# A nanobody against ribosomal protein L7Ae

The site on Bacillaceae ribosomal protein L7Ae posed a problem of mixed chemistry. Its helices presented leucine and phenylalanine side chains beside lysines, an arginine and polar loops. A binder had to cover the hydrophobic surface without burying the neighboring charges unpaired.

Target sequence: MTASFLSFLGLAARAGRVKTGDDTVLKEMRKGSLHLVIIASDASPNTQKKFRDKSSYYHVPMLIAKDRDSLGQAIGKHSRVIVGVTDKGFANKLISMLDD

Starting nanobody, 121 residues: EVQLVESGGGLVQPGGSLRLSCAASGRIPSNYIMGWFRQAPGKGRELVASIDSSDGFTYYPDSVEGRFTISRDNAKRMVYLQMNSLRAEDTAVYYCAAVGNEDDSKPEFYWGQGTQVTVSS

Backbone model:
């Protein structure tokens, strides 16, 4: 693996395939538009449980990765605890970068 | 310090083909992802192809899948976009892009200056 997870996430964001924020990501998840949810490793236990329960119910893959500052900077924002990916191709690639 | 220069744009009739080239003037680390974006007048930038040469992953949105092909020649530091079956909707300025980082904390994003593609009868 020579490309970084954060580099690819940044590409997805520039392509308009990333949403962020608790309510926005849950809305996309309910609509069936979300193909991956990424939760910062430094998210609270309550936030992690909330999104684990929701992602399981809506059948959306979930990753816990990086930290809120790294996720925010990758997508050109301030710190972000919750990042959703709305494109299946980008989602599958990002998942593959963390398997192993 | 990375400079990207696009070429190959021009005027073409619908159904025609063009091949865009992107030359890198500096060393691009092997872990960078290369891509092509386009921007039509009054619209935002749209990704049309990307390639991660480390594992062969390519991405195309539905609007161009099957018509556009991205490729790379590492020895020549070149990235290409083959555009077939062109339509009026493909008219845009096309930008080459490179994205990556050395420390995994902040992606670096480099853009070329763009090359115009016009599809008109």
């Amino acid at each position: 693996m020579t490309a970084s997870f954060l580099s690819f996430l940044g590409l997805a964001a520039r392509a308009g395939r990333v949403k962020t924020g608790d309510d926005t990501v849950l809305k996309e998840m309910r609509k069936g538009s979300l193909h991956l949810v990424i939760i910062a490793s430094d998210a609270s236990p309550n936030t992690q449980k909330k999104f684990r329960d929701k992602s399981s119910y809506y059948h959306v893959p979930m990753l816990i990765a990086k930290d809120r500052d790294s996720l925010g900077q990758a997508i050109g924002k301030h710190s972000r605890v919750i990042v959703g990916v709305t494109d299946k191709g980008f989602a599958n690639k990002l998942i593959s970068m963390l398997d192993d | 310090e990375v400079q990207l220069v696009e070429s190959g744009g021009g005027l073409v009739q619908p159904g025609g083909s063009l091949r865009l080239s992107c030359a890198a003037s500096g060393r691009i680390p092997s872990n960078y992802i290369m891509g092509w974006f386009r921007q039509a007048p009054g619209k935002g930038r749209e990704l049309v192809a990307s390639i991660d040469s480390s594992d062969g992953f390519t991405y195309y949105p539905d609007s161009v899948e099957g018509r556009f092909t991205i490729s790379r020649d590492n020895a020549k530091r070149m990235v290409y976009l083959q555009m077939n079956s062109l339509r009026a909707e493909d008219t845009a300025v096309y930008y080459c892009a490179a994205v990556g980082n050395e420390d995994d904390s902040k992606p670096e994003f480099y853009w070329g200056q763009g090359t115009q593609v016009t599809v008109s009868s």

All structures and binding effects here were computed, and however plausible, none was measured. Numbering runs sequentially along each chain and follows no antibody scheme. Each mutant was compared with its parent, the best design up to that point. Every mutant carried several mutations, so explanations for individual residues are inferences.

## CDR3 and CDR2 along the target helices

Ser30→Met, Ser54→Asp and Phe109→Leu rendered the binder less sticky toward the target in the prediction. In the parent, Phe109 of CDR3 lay against the target's Leu11 and Arg14, while Ser54 of CDR2 rested on the target's Thr2 and Ser30 of CDR1 only grazed it. The mutant had no reliable pose. Leucine kept the hydrophobicity but lacked the flat face that suits an arginine, which may have contributed.

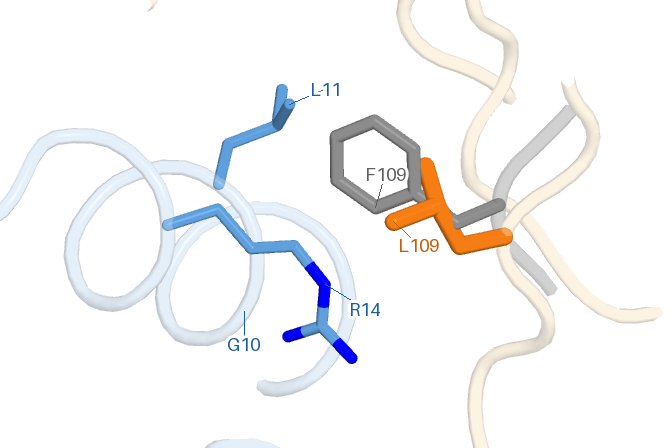
Phe109→Leu beside target Gly10, Leu11 and Arg14, with the old side chain in gray, the new one in orange and target residues in blue. In every panel, a dashed line is a polar contact in that particular model; the text goes by what most predictions agree on, which may be fewer bonds.

With Val99→Ser and Phe109→Asn, modelled engagement with the target faded sharply. Both original CDR3 residues had covered the target's Leu11, and the mutant could not be placed with confidence. Small polar side chains would be poor partners for that leucine.

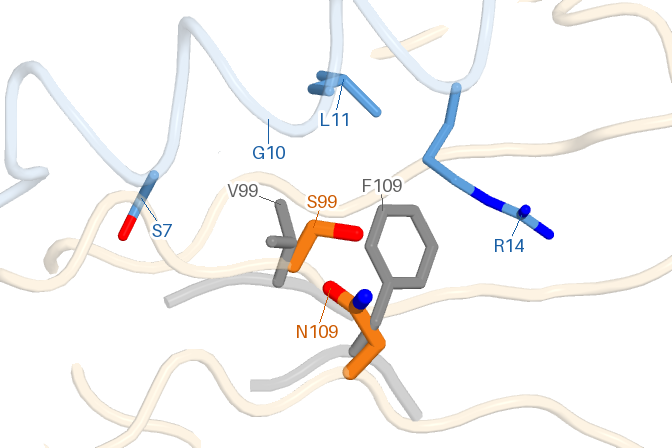
Val99→Ser and Phe109→Asn, laid onto the parent's pose, with target Ser7, Gly10, Leu11 and Arg14.

Tyr59→His with Phe109→Leu was predicted to impair binding severely. Tyr59 of CDR2 had hydrogen-bonded to the target's Asp87 and packed against its Phe90. No dependable pose emerged, but the shorter histidine may have been unable to serve both partners, compounding the change at position 109.

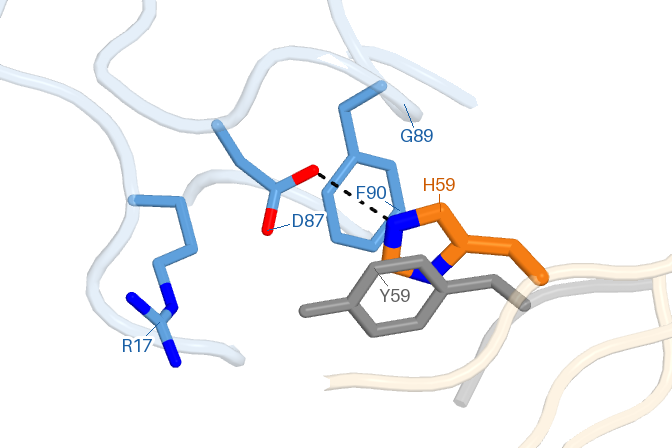
Tyr59→His near target Arg17, Asp87, Gly89 and Phe90.

## CDR1, its neighbors and the target's N-terminal stretch

For Ser30→His, Ile33→Met and Phe109→Ile, the computed result was a large loss of binding relative to the parent. Ile33 of CDR1 had sat against the target's Ala3 and Phe8, and the mutant's placement was uncertain. Positions 33 and 109 both stayed nonpolar, which suggested that shape mattered as well as hydrophobicity.

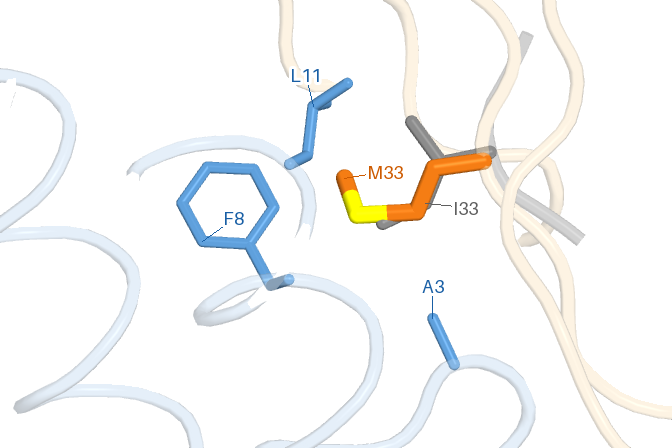
Ile33→Met near target Ala3, Phe8 and Leu11.

Following Ile33→Thr and Gly100→Arg, the binder was expected to hold the target far less tightly. Again no pose could be trusted. Threonine brought a hydroxyl to the spot that had covered the target's Phe8, while arginine added bulk and charge where Gly100 of CDR3 had merely brushed the target's Ser7.

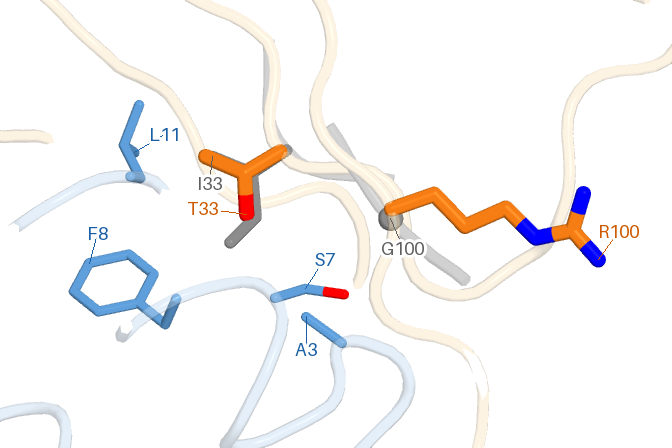
Ile33→Thr and Gly100→Arg, laid onto the parent's pose, with target Ala3, Ser7, Phe8 and Leu11.

The next mutant combined Asn31→Arg, Val99→Tyr and Asp104→Tyr; predicted binding was greatly diminished. Asn31 had been marginal, but Val99 had packed on the target's Leu11, and Asp104 of CDR3 had formed a salt bridge with its Lys66. The mutant's geometry was unresolved. Tyrosine could not supply that charge at 104 and may have crowded position 99.

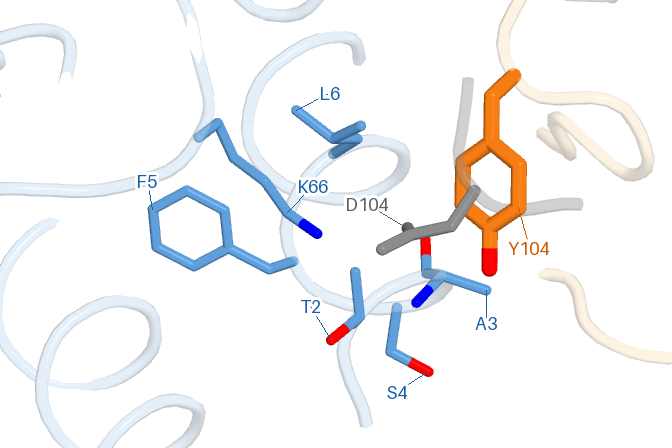
Asp104→Tyr with target Thr2, Ala3, Ser4, Phe5, Leu6 and Lys66.

Asn31→Asp and Asp52→Ile made the modelled binder much stickier toward the target. Asp52 of CDR2 had formed a salt bridge with the target's Lys93, whereas Ile52 packed against that lysine and also the target's Ala3 and Phe8. Asp31 settled onto target Ala3, and binder Asn101 gained a hydrogen bond to target Ser7, though binder Ser54 eased away from target Thr2. Since the binder's Asp55 also paired with Lys93, a second carboxylate was plausibly worth less than covering Phe8. This mutant became the parent.

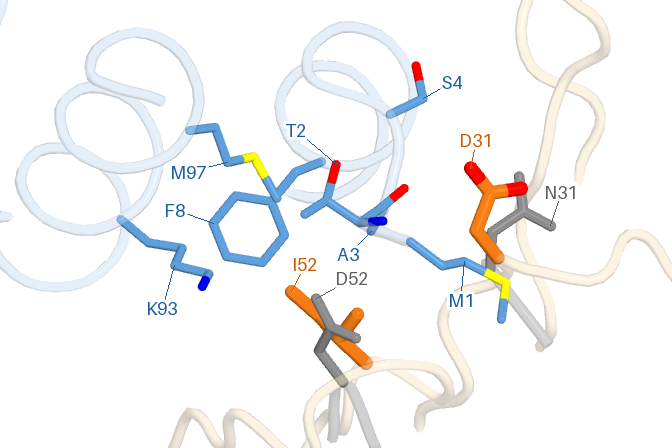
Asn31→Asp and Asp52→Ile with target Met1, Thr2, Ala3, Ser4, Phe8, Lys93 and Met97.

## The surface around target Phe8 and the flanking loops

With Ile33→Leu and Asp104→Glu, predicted engagement fell steeply. Leu33 kept the contacts with target Ser7 and Phe8 and even reached Leu11. Glu104, however, lost the salt bridge to target Lys66 and only skimmed target Leu6, where aspartate had packed. The binder also lost Asn101's backbone hydrogen bond to target Ser7 and Lys106's contact with target Gln73. Keeping the charge on a longer side chain apparently did not keep CDR3 seated.

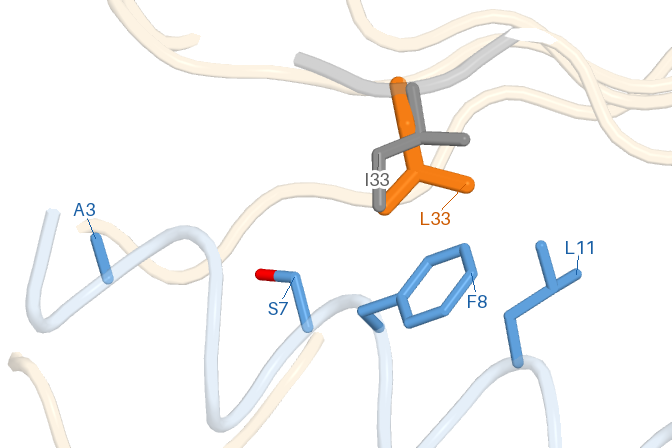
Ile33→Leu with target Ala3, Ser7, Phe8 and Leu11.

Ser30→Gly, Phe57→Trp and Asp104→Leu weakened computed binding. Trp57 in CDR2 retained the target's Phe8 and Lys93 and added its Gly89, while Gly30 just reached its Met1. Leu104 held neither target Lys66 nor Leu6. Binder Leu47 also left target Leu11, and binder Val99 and Asn101 lost contacts with target Ser7. These losses may have outweighed anything the larger ring offered.

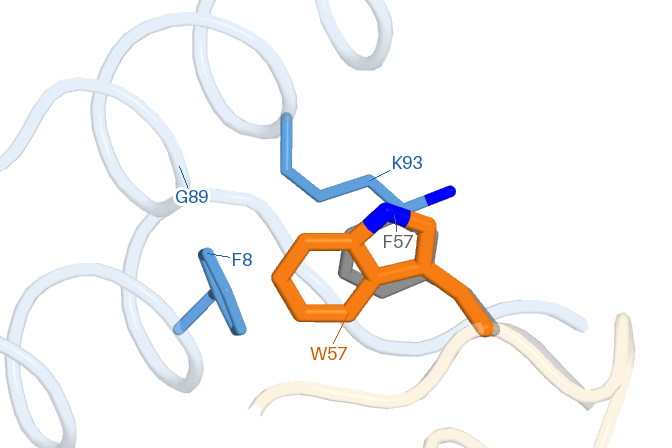
Phe57→Trp with target Phe8, Gly89 and Lys93.

For Ser54→Arg and Gly100→Asp, the prediction was a loss of binding against the parent. Like the residues they replaced, Arg54 stayed at the fringe of the target's N-terminus and Asp100 hardly met its Ser7, so neither charge found a partner. Binder Asn101 gained packing on target Ser4 but lost its backbone bond to Ser7. Binder Asp31 slipped off target Ala3, and framework Trp111 off target Arg14.

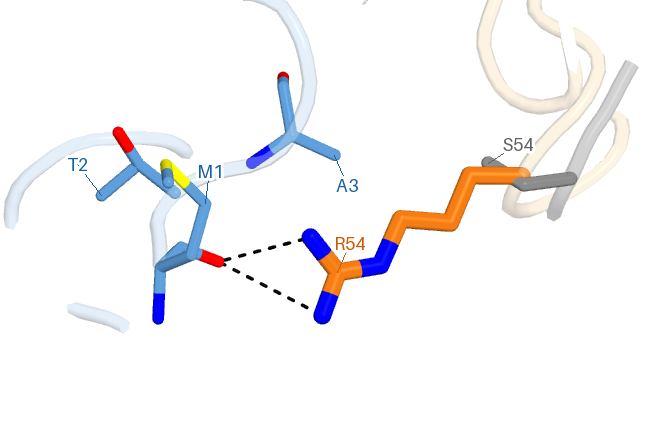
Ser54→Arg near target Met1, Thr2 and Ala3.

Following Ser53→Ile, Ser54→Gly and Asp103→Gly, the binder was expected to bind more tightly. The contacts did not explain this. Positions 53 and 103 made no lasting contact before or after, and Gly54 only brushed the target's Met1. Binder Asp31 even lost its packing on target Ala3, and Asn101 its hydrogen bonds to target Ser7. The glycines may have eased the loop conformations. All three mutations were carried forward.

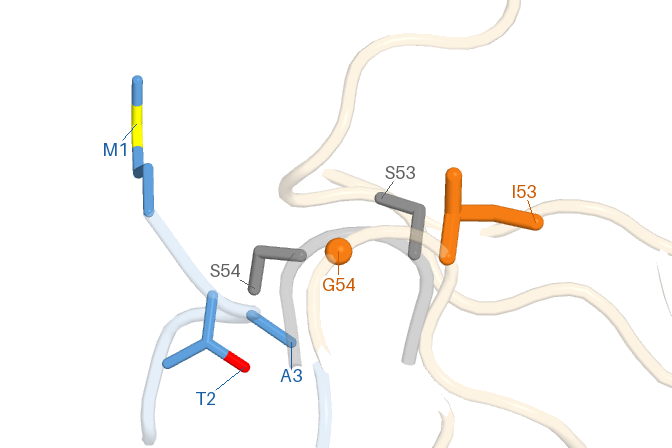
Ser53→Ile and Ser54→Gly near target Met1, Thr2 and Ala3.

## The aromatic residues and the polar edge of CDR3

Another mutant carried Ile33→Pro, Asp104→His and Phe109→Tyr; computed binding was heavily reduced, with no credible pose. In this parent, Ile33 covered the target's Ala3, Ser7 and Phe8, Phe109 covered its Gly10, Leu11 and Arg14, and Asp104 only lightly met its Leu6. Proline could have distorted the backbone, and tyrosine's hydroxyl may have lacked room against the helix.

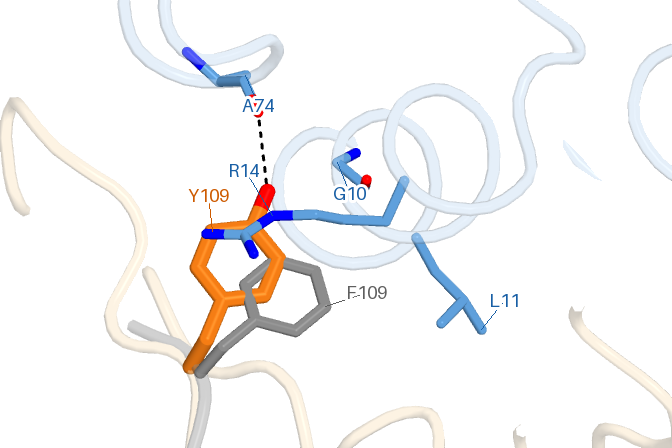
Phe109→Tyr with target Gly10, Leu11, Arg14 and Ala74.

Tyr59→Phe, Asn101→Gly and Phe109→Leu left the binder far less sticky in the model. Phe59 kept the target's Phe90 but, lacking a hydroxyl, lost Asp87. Gly101 gave up the hydrogen bond to target Ser4, and Leu109 retained target Arg14 without Gly10 or Leu11. Binder Trp111 also left Arg14, and relief of a repulsion between binder Arg45 and that arginine evidently did not compensate.

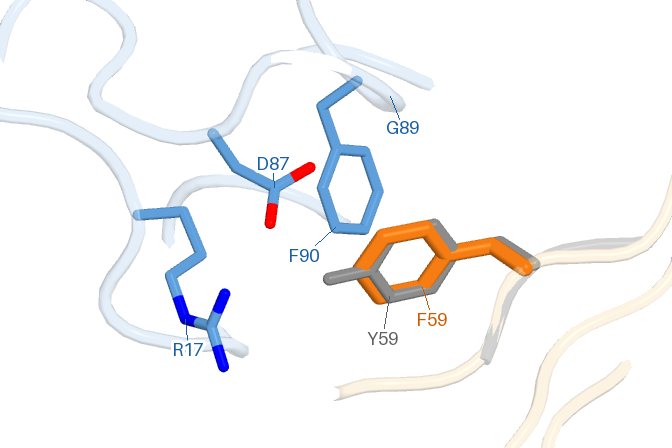
Tyr59→Phe near target Arg17, Asp87, Gly89 and Phe90.

With Asp31→Ile and Asn101→Ser, expected engagement dropped a long way. Asp31 had rested on the target's Met1 and Asn101 had hydrogen-bonded to its Ser4, but neither replacement held a stable contact. Serine, though polar, was perhaps too short to make the bond. Added packing between binder Ile52 and target Lys93 did not make up the difference.

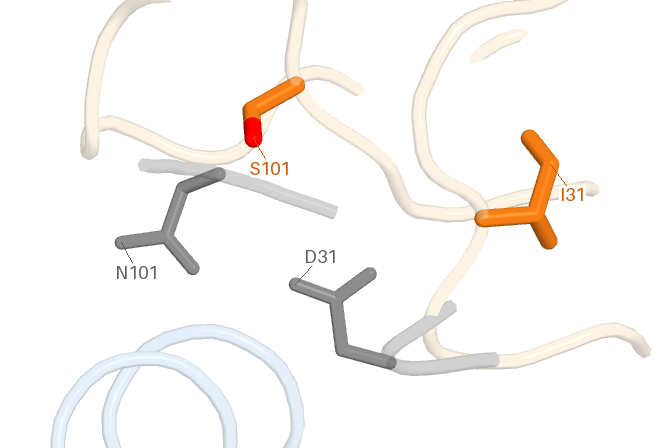
Asp31→Ile and Asn101→Ser, with the parent laid onto the new pose and no target residue close enough to be drawn.

Phe57→Tyr and Gly100→Phe were predicted to improve binding. Tyr57 preserved the ring's packing on target Phe8 and Lys93 and added a hydrogen bond to the backbone of target Gly89. Phe100, like the glycine, scarcely touched target Ser7, and binder Arg45 no longer lay close to the like-charged target Arg14. The new hydroxyl offered the clearest explanation, although it was not tested alone. This mutant became the parent.

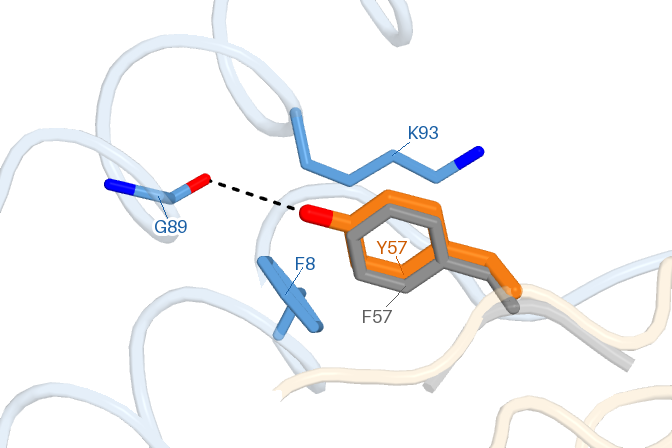
Phe57→Tyr with target Phe8, Gly89 and Lys93.

For Lys106→Gln and Phe109→Asn, predicted binding fell far below the parent's. Gln106 in CDR3 still lay on the target's Gln73, but Asn109 kept only target Arg14, abandoning Gly10 and Leu11. Binder Asp104 lost target Leu6 and Lys66, and binder Asp55 lost a hydrogen bond to target Thr2. New packing of binder Ile33 on target Leu11 and Asn101 on target Ser7 seemed a poor substitute for the ring.

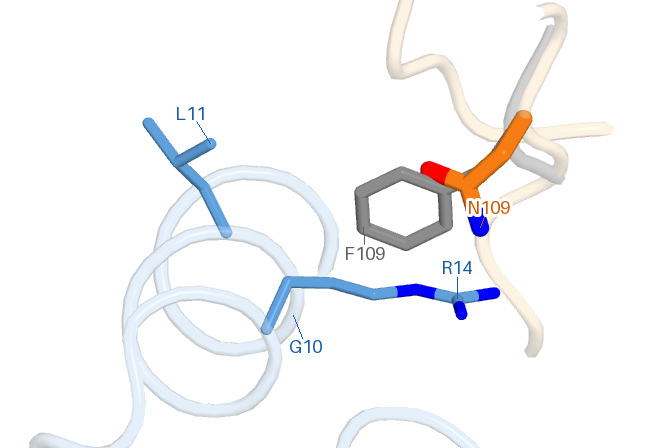
Phe109→Asn with target Gly10, Leu11 and Arg14.

Following Asn101→His and Lys106→Ser, the binder was expected to bind much more weakly. Ser106 stayed on the target's Gln73, while His101 exchanged the hydrogen bond to target Ser4 for packing on Leu6. Binder Ser30 and Asp31 lost target Met1, and binder Asp55 lost target Thr2. This suggested that Asn101 had helped hold the target's N-terminal stretch in place.

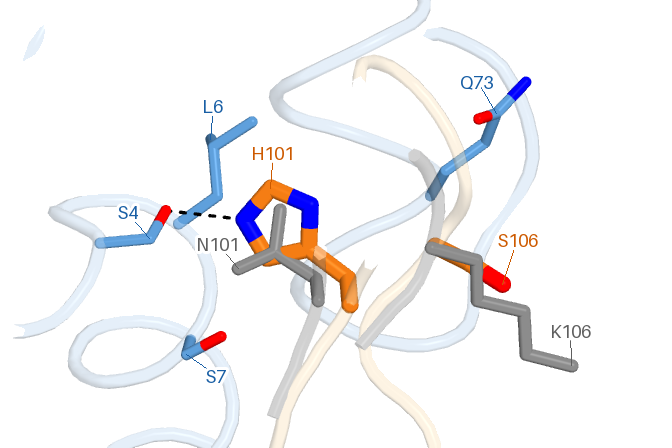
Asn101→His and Lys106→Ser with target Ser4, Leu6, Ser7 and Gln73.

## The whole interface

The best design carried Asn31→Asp, Asp52→Ile, Ser53→Ile, Ser54→Gly, Phe57→Tyr, Gly100→Phe and Asp103→Gly. It was predicted to bind far better than the start, with a confidently modelled interface.

Final sequence: EVQLVESGGGLVQPGGSLRLSCAASGRIPSDYIMGWFRQAPGKGRELVASIIIGDGYTYYPDSVEGRFTISRDNAKRMVYLQMNSLRAEDTAVYYCAAVFNEGDSKPEFYWGQGTQVTVSS

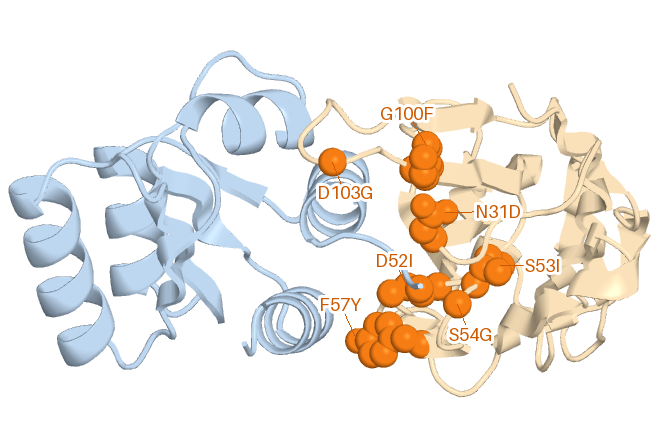
The final complex, with the target in pale blue, the binder in pale orange and the side chains that differ from the start as orange spheres.

The predictions favored close nonpolar coverage of the target's Phe8 and Leu11. Binder Ile33, Ile52 and Tyr57 covered Phe8, while Phe109 and the framework's Phe37 and Leu47 covered Leu11. Every mutant that replaced Ile33 or Phe109 fared worse, even with similar side chains, although other mutations always came along.

Around that core, the predictions favored polar groups of the right reach: binder Tyr59 for target Asp87, Tyr57 for the Gly89 backbone, Asn101 for Ser4, Asp104 for Lys66 and Asp55 for Lys93. They argued against changing side-chain length at 101 or 104, removing the hydroxyl at 59, or adding unpartnered charges at 54 and 100. Beside the target's Phe8, they favored a hydrophobic residue at binder position 52 over a second acid for Lys93.